Student: How does a nanobody grip a site where acidic side chains lie among hydrophobic patches on helices and strands? The target is an antibiotic biosynthesis monooxygenase.

Target sequence: MLVITGFLTFRPEDRDEVLEGLHAVTELSRKDPGCIDYWWAEEIERPNTFRFFEAWESAELFEAHRAMPYEVAFNERYLPKMTGADAHIYTATDRTSAMGS

Starting nanobody: EVQLVESGGGLVQPGGSLRLSCAASRFIAIFYYMYWVRQAPGKGLEWVSEISPLSVYTKYPDSVKGRFTISRDNAKNTLYLQMNSLRPEDTAVYYCAAALPSPSQLTPGSKIYRGQGTLVTVSS

A model of the two together, with the target as the first chain:
């Protein structure tokens, strides 16, 4: 199981366009085979910095997601607009509820 | 922007081996397919190898399959090409390249980054 998490930062003037793109890409990404979890959230202390969290069953399914036409289009349009970014990959053995399901 | 710098070229005898390295900077490794391409004297660019962002797959043309091995270390932002059983026809300038995924040949405007190259000469 792969977990990928990090952030992208954008200029304030790009915010509304980016948010619209993030909503669209989130809906589509959650339907891709092997998606366990996928979300974006804006950082409270850094406006226009959006953190993401992705969990995928395998590296193969993550790479298939990255190659989807909608994902490529999003990255080609918005990655050049970012003013900051970081990301990390974790290889996880398991995911267990901490809420006592 | 992405910057790529190749190293490890040199003079080697036929049947010998070399390992090329490509240091990448200013990029998020998991976004990029990476490639080796080469240009022999007086010829066009020839694709030599491809590796996916997480090394799920690699590809080679028949001319180098079984002799060359592409690999990447994303923690070090480094791409490698292990070249074994070298032949005089492998003499070329070798370039490292990176691009975002292209799910079809019809995706317009994809940007390809390329380094300045490293010379490999295979000669007795």
């Amino acid at each position: 199981m792969l977990v990928i998490t990090g952030f992208l930062t954008f200029r304030p003037e790009d915010r509304d366009e980016v948010l619209e793109g993030l909503h669209a890409v989130t809906e589509l990404s959650r339907k891709d085979p092997g998606c366990i979890d996928y979300w974006w959230a804006e950082e409270i202390e850094r406006p226009n910095t959006f953190r993401f969290f992705e969990a995928w069953e395998s590296a193969e399914l993550f790479e298939a997601h990255r190659a989807m036409p909608y994902e490529v289009a999003f990255n080609e349009r918005y990655l050049p607009k970012m003013t900051g970014a970081d990301a990390h990959i974790y290889t996880a053995t398991d995911r267990t509820s901490a809420m006592g399901s | 922007e992405v910057q790529l710098v190749e190293s490890g070229g040199g003079l080697v005898q036929p049947g010998g081996s070399l390992r090329l390295s490509c240091a990448a900077s200013r990029f998020i490794a998991i976004f990029y397919y990476m490639y080796w391409v080469r240009q022999a004297p007086g010829k066009g660019l020839e694709w030599v190898s491809e590796i996916s962002p997480l090394s799920v797959y690699t590809k080679y043309p028949d001319s180098v399959k079984g002799r060359f091995t592409i690999s990447r270390d994303n923690a070090k932002n480094t791409l490698y090409l292990q070249m074994n059983s070298l032949r005089p026809e492998d003499t070329a300038v070798y370039y490292c390249a990176a691009a975002l995924p292209s799910p079809s040949q019809l995706t317009p405007g994809s940007k390809i980054y390329r380094g300045q190259g490293t010379l490999v000469t295979v000669s007795s």

Tutor: It has to cover nonpolar surface while leaving the carboxylates water or hydrogen-bond partners. Every structure and outcome here is computed, and none is measured. Numbering runs sequentially along each chain, without an antibody scheme, and each variant is compared with the parent sequence, the best design so far.

Student: Binder F31 rests on target R66 and L79, and binder V56 on target A59, E60 and E63. Is F31Y+V56K predicted to bind better, worse or the same?

Tutor: Far worse. The variant has no reliable pose, so its contacts are unknown. Both substitutions add polarity and may spoil packing, but their effects cannot be separated.

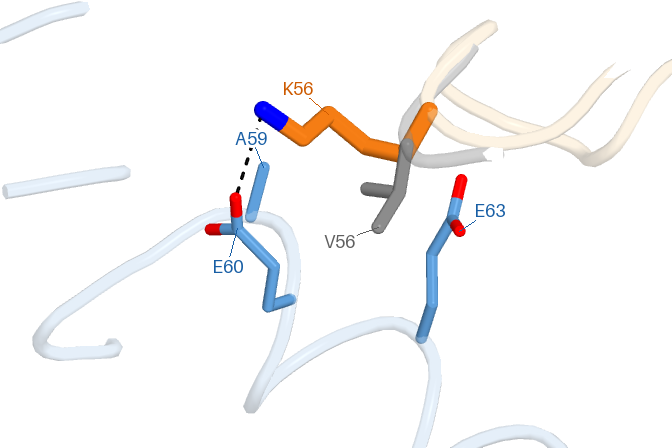
V56K beside target A59, E60 and E63, with the old side chain gray, the new one orange and target residues blue. Each close-up shows one of several predicted models, with close polar atoms joined by dashes; the text goes by what most predictions agree on, which may be fewer bonds.

Student: Binder P101, in CDR3, lies against target A67. Does P101G give the target a stronger partner?

Tutor: Yes, a stronger one is predicted, and P101G is carried forward. Glycine makes no lasting contact, but binder Q105 now leans on target A67, while binder I30 and P103 leave target F62 and V72, respectively. Removing the ring may let the loop settle more comfortably.

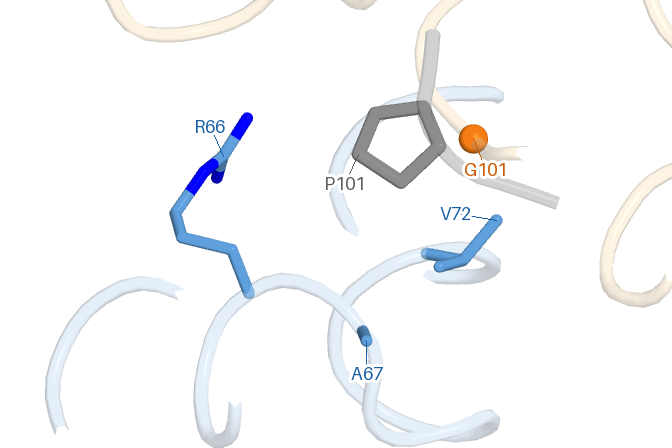
P101G with target R66, A67 and V72.

Student: Binder L54, in CDR2, touches target A59 and F62, with a backbone hydrogen bond to E63. Does L54Y improve affinity?

Tutor: No, predicted affinity drops sharply. Tyrosine keeps that bond and meets target L2, A59, E63 and I89, but loses F62. The larger, more polar ring probably suits this spot poorly, despite its reach.

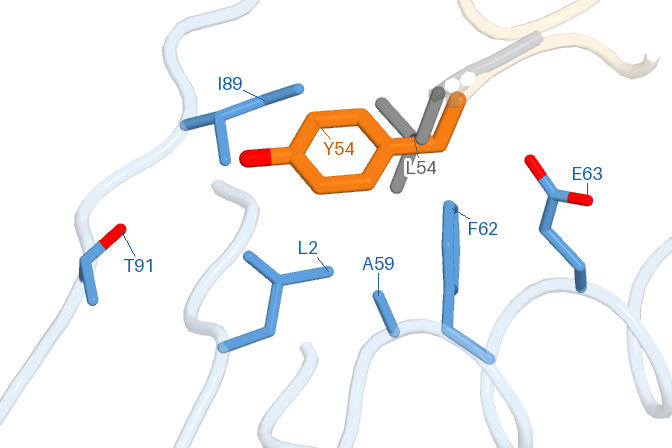
L54Y with target L2, A59, F62, E63 and I89.

Student: Binder I112, in CDR3, has no stable target contact. I need something at least as good as the parent sequence. Does I112V clear that bar?

Tutor: Yes, it roughly matches it in the prediction, but a tie leaves the parent sequence unchanged. Valine also stays clear of the target, which probably explains why.

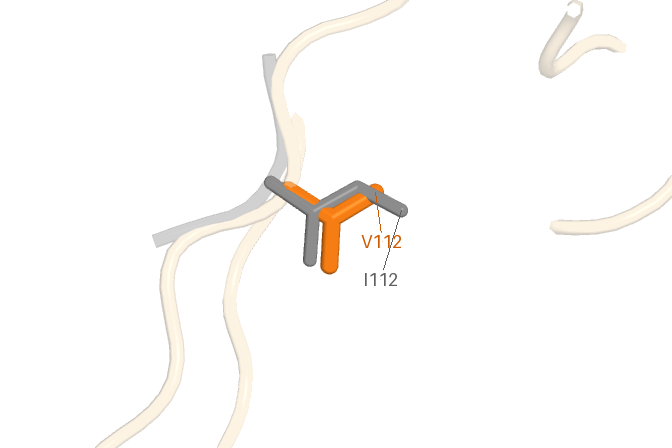
I112V, with no target residue close enough to draw.

Student: Binder Q105 sits against target A67 and hydrogen-bonds to its backbone, while binder L106 grazes target E76. Does Q105W+L106H cost any binding?

Tutor: No, modelled binding holds. Neither new residue keeps a contact, and binder S110 loses its hydrogen bond to target E76, so these interactions seem dispensable.

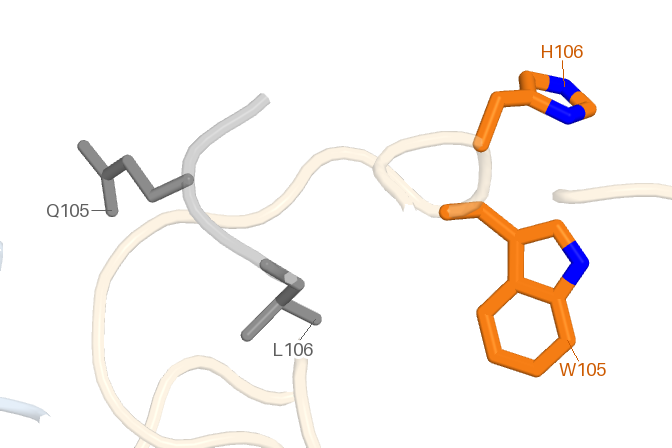
Q105W+L106H, with the old binder laid onto the new pose and no target residue near enough to show.

Student: In CDR1, binder I30 touches target I89, and binder Y33 brushes target E63 and A67. Would I30P+Y33F bind less well?

Tutor: No, it is predicted to bind about as well. Proline meets target I4 and I89, and phenylalanine just reaches A67. Keeping a nonpolar contact and an aromatic ring may be enough here.

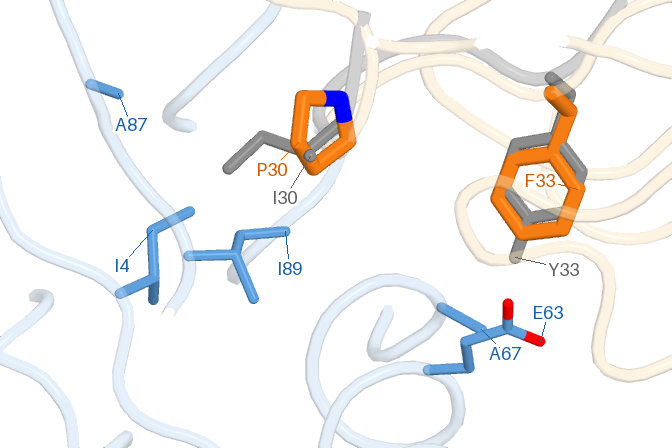
I30P+Y33F with target I4, E63, A67 and I89.

Student: Take binder Q105 alone, with its packing and hydrogen bond at target A67. Is Q105L better, worse or the same?

Tutor: About the same in predicted binding. Leucine still lies against target A67 but cannot make the side-chain hydrogen bond, again suggesting that this bond adds little.

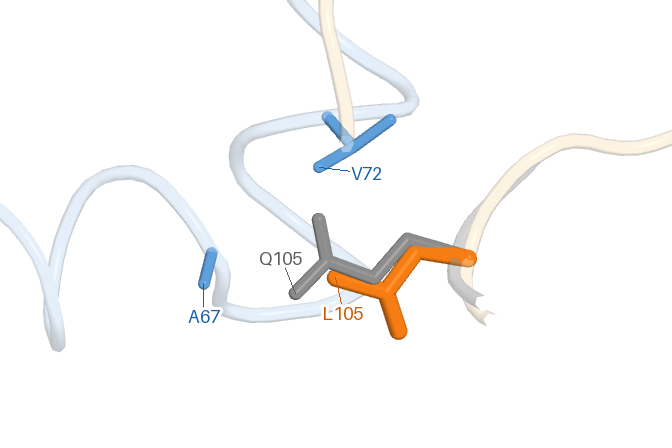
Q105L with target A67 and V72.

Student: Binder L100, in CDR3, covers N75, E76 and L79 on a target helix, while binder I112 has no regular partner. Does L100F+I112E make a stronger binder?

Tutor: Yes, the prediction is stronger, and both substitutions join the parent sequence. Phenylalanine keeps those contacts and adds target P80, whereas glutamate finds none. Binder I28 gains target D86, binder F31 trades packing on target R66 for L8, and binder Q105 stops leaning on target A67. Broader helix coverage is a plausible cause, though this pair cannot establish it.

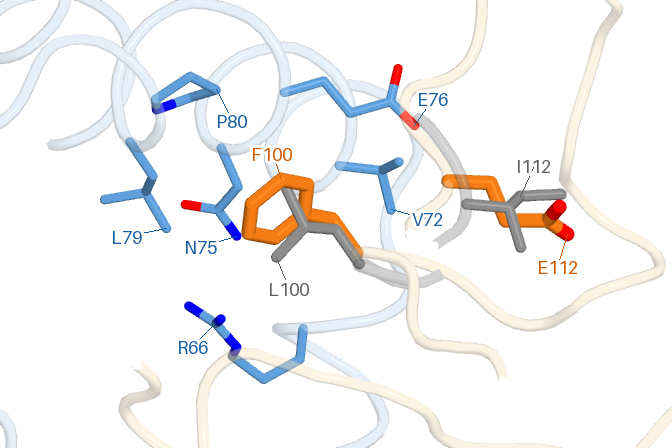
L100F+I112E with target N75, E76, L79 and P80.

Student: Binder L54 still sits on target A59 and F62, its backbone bonded to E63. Does L54D raise affinity?

Tutor: No, computed affinity falls steeply, and no dependable pose emerges. Aspartate probably both removes hydrophobic packing and brings a negative charge near target E60 and E63.

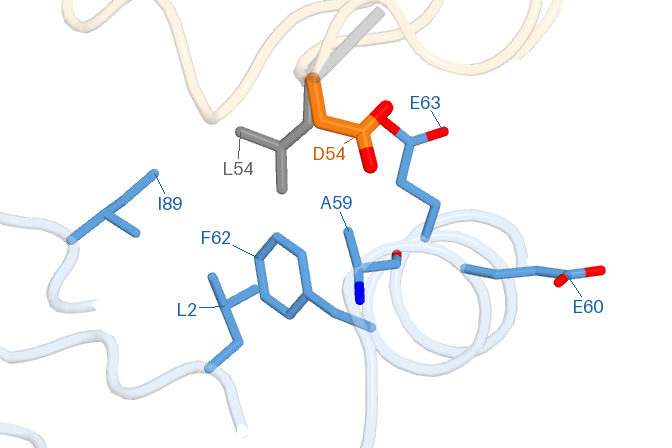
L54D laid onto the earlier design's pose, with target A59, E60, F62 and E63.

Student: Binder S102, in CDR3, makes no consistent target contact. Is S102P at least as good as the parent sequence?

Tutor: Yes, it is predicted to surpass it, and it becomes the parent sequence. Proline settles on target A67. Binder Y33 gains a hydrogen bond to the backbone of target E63, which binder P53 now touches. At target E76, a bond from the binder's K111 backbone replaces the one from S110. Proline may steady the loop while supplying nonpolar surface.

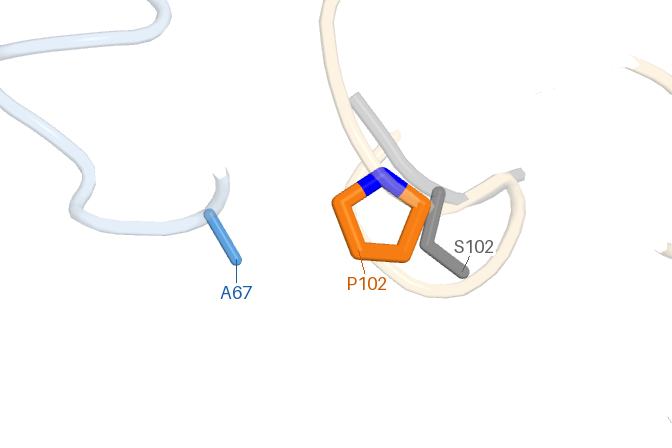
S102P with target A67.

Student: Binder G101 only skims target V72. Does G101F cost us anything?

Tutor: Yes, a great deal of predicted binding is lost. The ring reaches target A67, P69 and V72, but binder P102 leaves target A67. Binder Y33 loses its hydrogen bond to target E63, and binder F31 exchanges its backbone bond to target R66 for packing. Bulk here seems to displace more useful interactions.

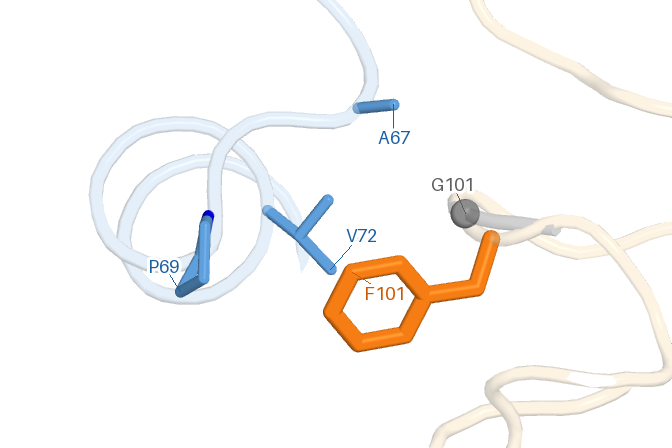
G101F with target A67, P69 and V72.

Student: Binder P103 now has no persistent target contact. Would P103L bind less well?

Tutor: No, about as well, by the prediction. Leucine finds no partner either, so this loop position probably contributes little.

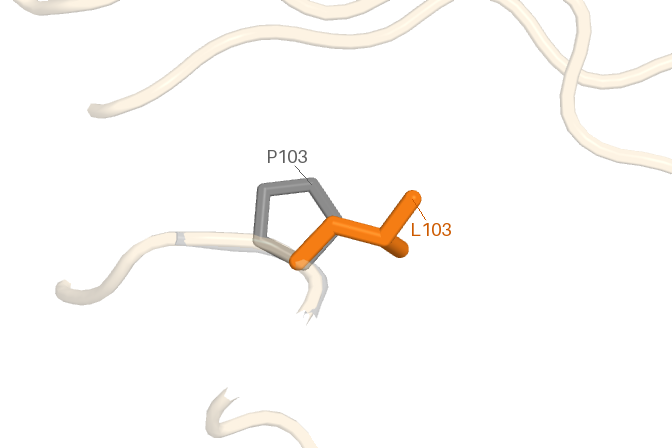
P103L, with no target residue within drawing range.

Student: Binder F100 spans target N75, E76, L79 and P80. Is the reversal, F100L, better, worse or the same?

Tutor: Worse in modelled binding. Leucine loses target P80, binder Y33 and P53 lose their bond and packing at target E63, and the bond to target E76 returns from binder K111 to S110. Since binder E112 stays, this isolates a benefit of phenylalanine, probably its fuller coverage of the helix.

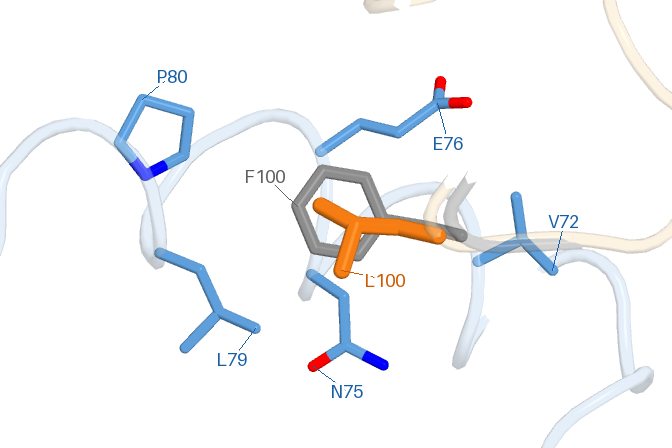
F100L with target N75, E76, L79 and P80.

Student: Binder Q105 hydrogen-bonds to the backbone of target A67. Does Q105E give the target a stronger partner?

Tutor: No, an equivalent one is expected. Glutamate loses the bond and only brushes target A67. As with leucine and tryptophan, the position appears tolerant.

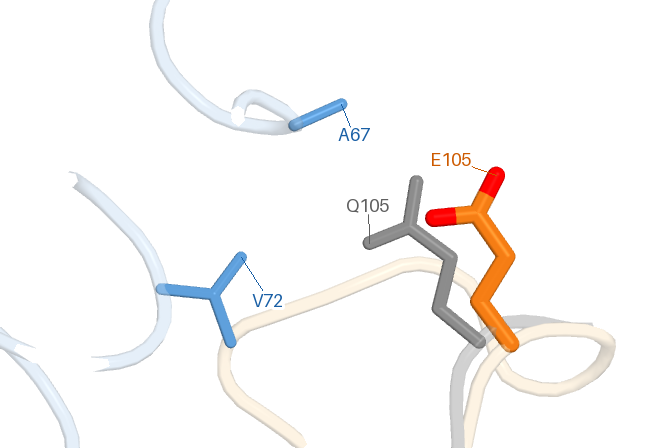
Q105E with target A67 and V72.

Student: In CDR1, binder I28 rests on target A85, and binder Y33 bonds to the backbone of target E63. Does I28T+Y33N improve affinity?

Tutor: No, predicted affinity drops. Threonine merely grazes target A85 and A87, and asparagine holds no contact. Binder K111 leaves target E76, where binder S110 bonds instead. Binder I30 and F31 gain target I4 and M82, respectively, apparently without compensating. Either substitution, or both, could be responsible.

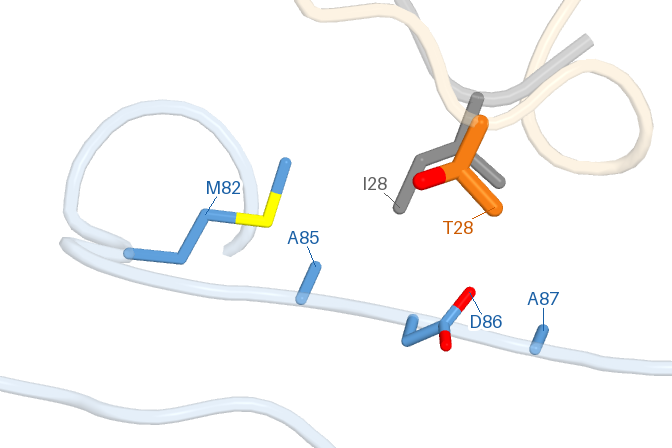
I28T with target M82, A85, D86 and A87.

Student: Binder G101 and S110 lightly touch target V72 and E76, respectively. Does G101I+S110K at least match the parent sequence?

Tutor: No, it falls short in the prediction. Isoleucine presses on target V72, while lysine only skims E76. Binder F31 and Y33 lose their hydrogen bonds, F31 shifts its packing from target L8 to R66, and binder I30 gains target I4. The resemblance to G101F suggests crowding, although lysine may contribute.

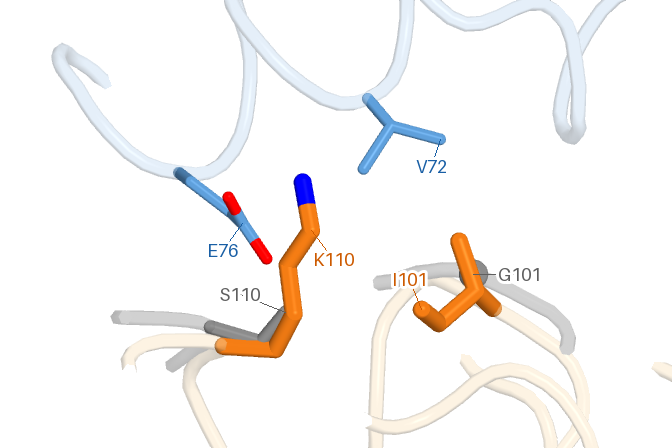
G101I+S110K with target V72 and E76.

Student: Binder V56, in CDR2, lies across target A59, E60 and E63. Does V56N cost any binding?

Tutor: Yes, predicted binding weakens. Asparagine keeps target E60 and E63 but loses A59. A small nonpolar side chain probably suits that alanine better, which also fits the earlier variant containing V56K.

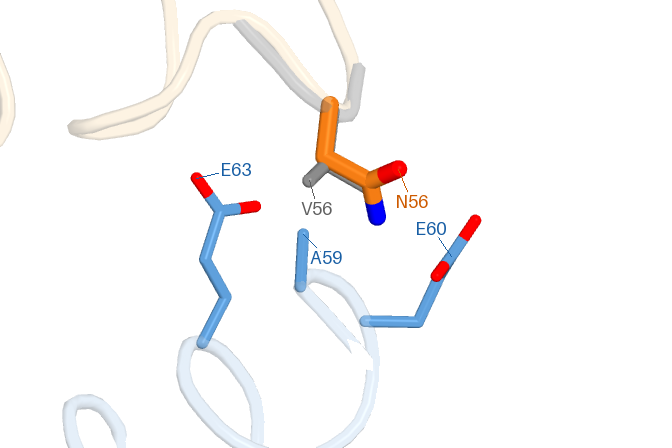
V56N with target A59, E60 and E63.

Student: Which design comes out best overall?

Tutor: The one carrying L100F+P101G+S102P+I112E. It is predicted to bind far better than the starting nanobody, with a confidently modelled interface.

Final sequence: EVQLVESGGGLVQPGGSLRLSCAASRFIAIFYYMYWVRQAPGKGLEWVSEISPLSVYTKYPDSVKGRFTISRDNAKNTLYLQMNSLRPEDTAVYYCAAAFGPPSQLTPGSKEYRGQGTLVTVSS

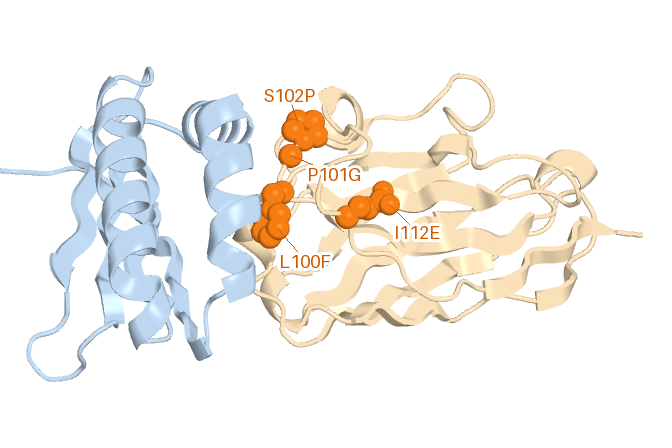
The final complex, with the target pale blue, the binder pale orange and side chains that differ from the start as orange spheres.

Student: So what does this target want from a binder?

Tutor: The predictions favor nonpolar side chains sized to their patches. In the binder's CDR3, that means aromatic F100 against the target helix from N75 to P80, glycine at binder position 101, and proline at 102 over target A67. In CDR2, they favor aliphatic L54 and V56 around target A59. In CDR1, binder F31 covers target L8 and L79, and binder I28 and I30 meet the strands, though none is tested alone.

The target's acidic residues take hydrogen bonds: E63 from binder Y33, S52 and the L54 backbone, and E76 from the binder's K111 backbone. Binder positions 103, 105 and 112 tolerate the substitutions tried. The predictions argue against bulk at binder position 101, tyrosine or aspartate at 54, and polar side chains at 56, and neither variant that adds lysine near a target glutamate is favored.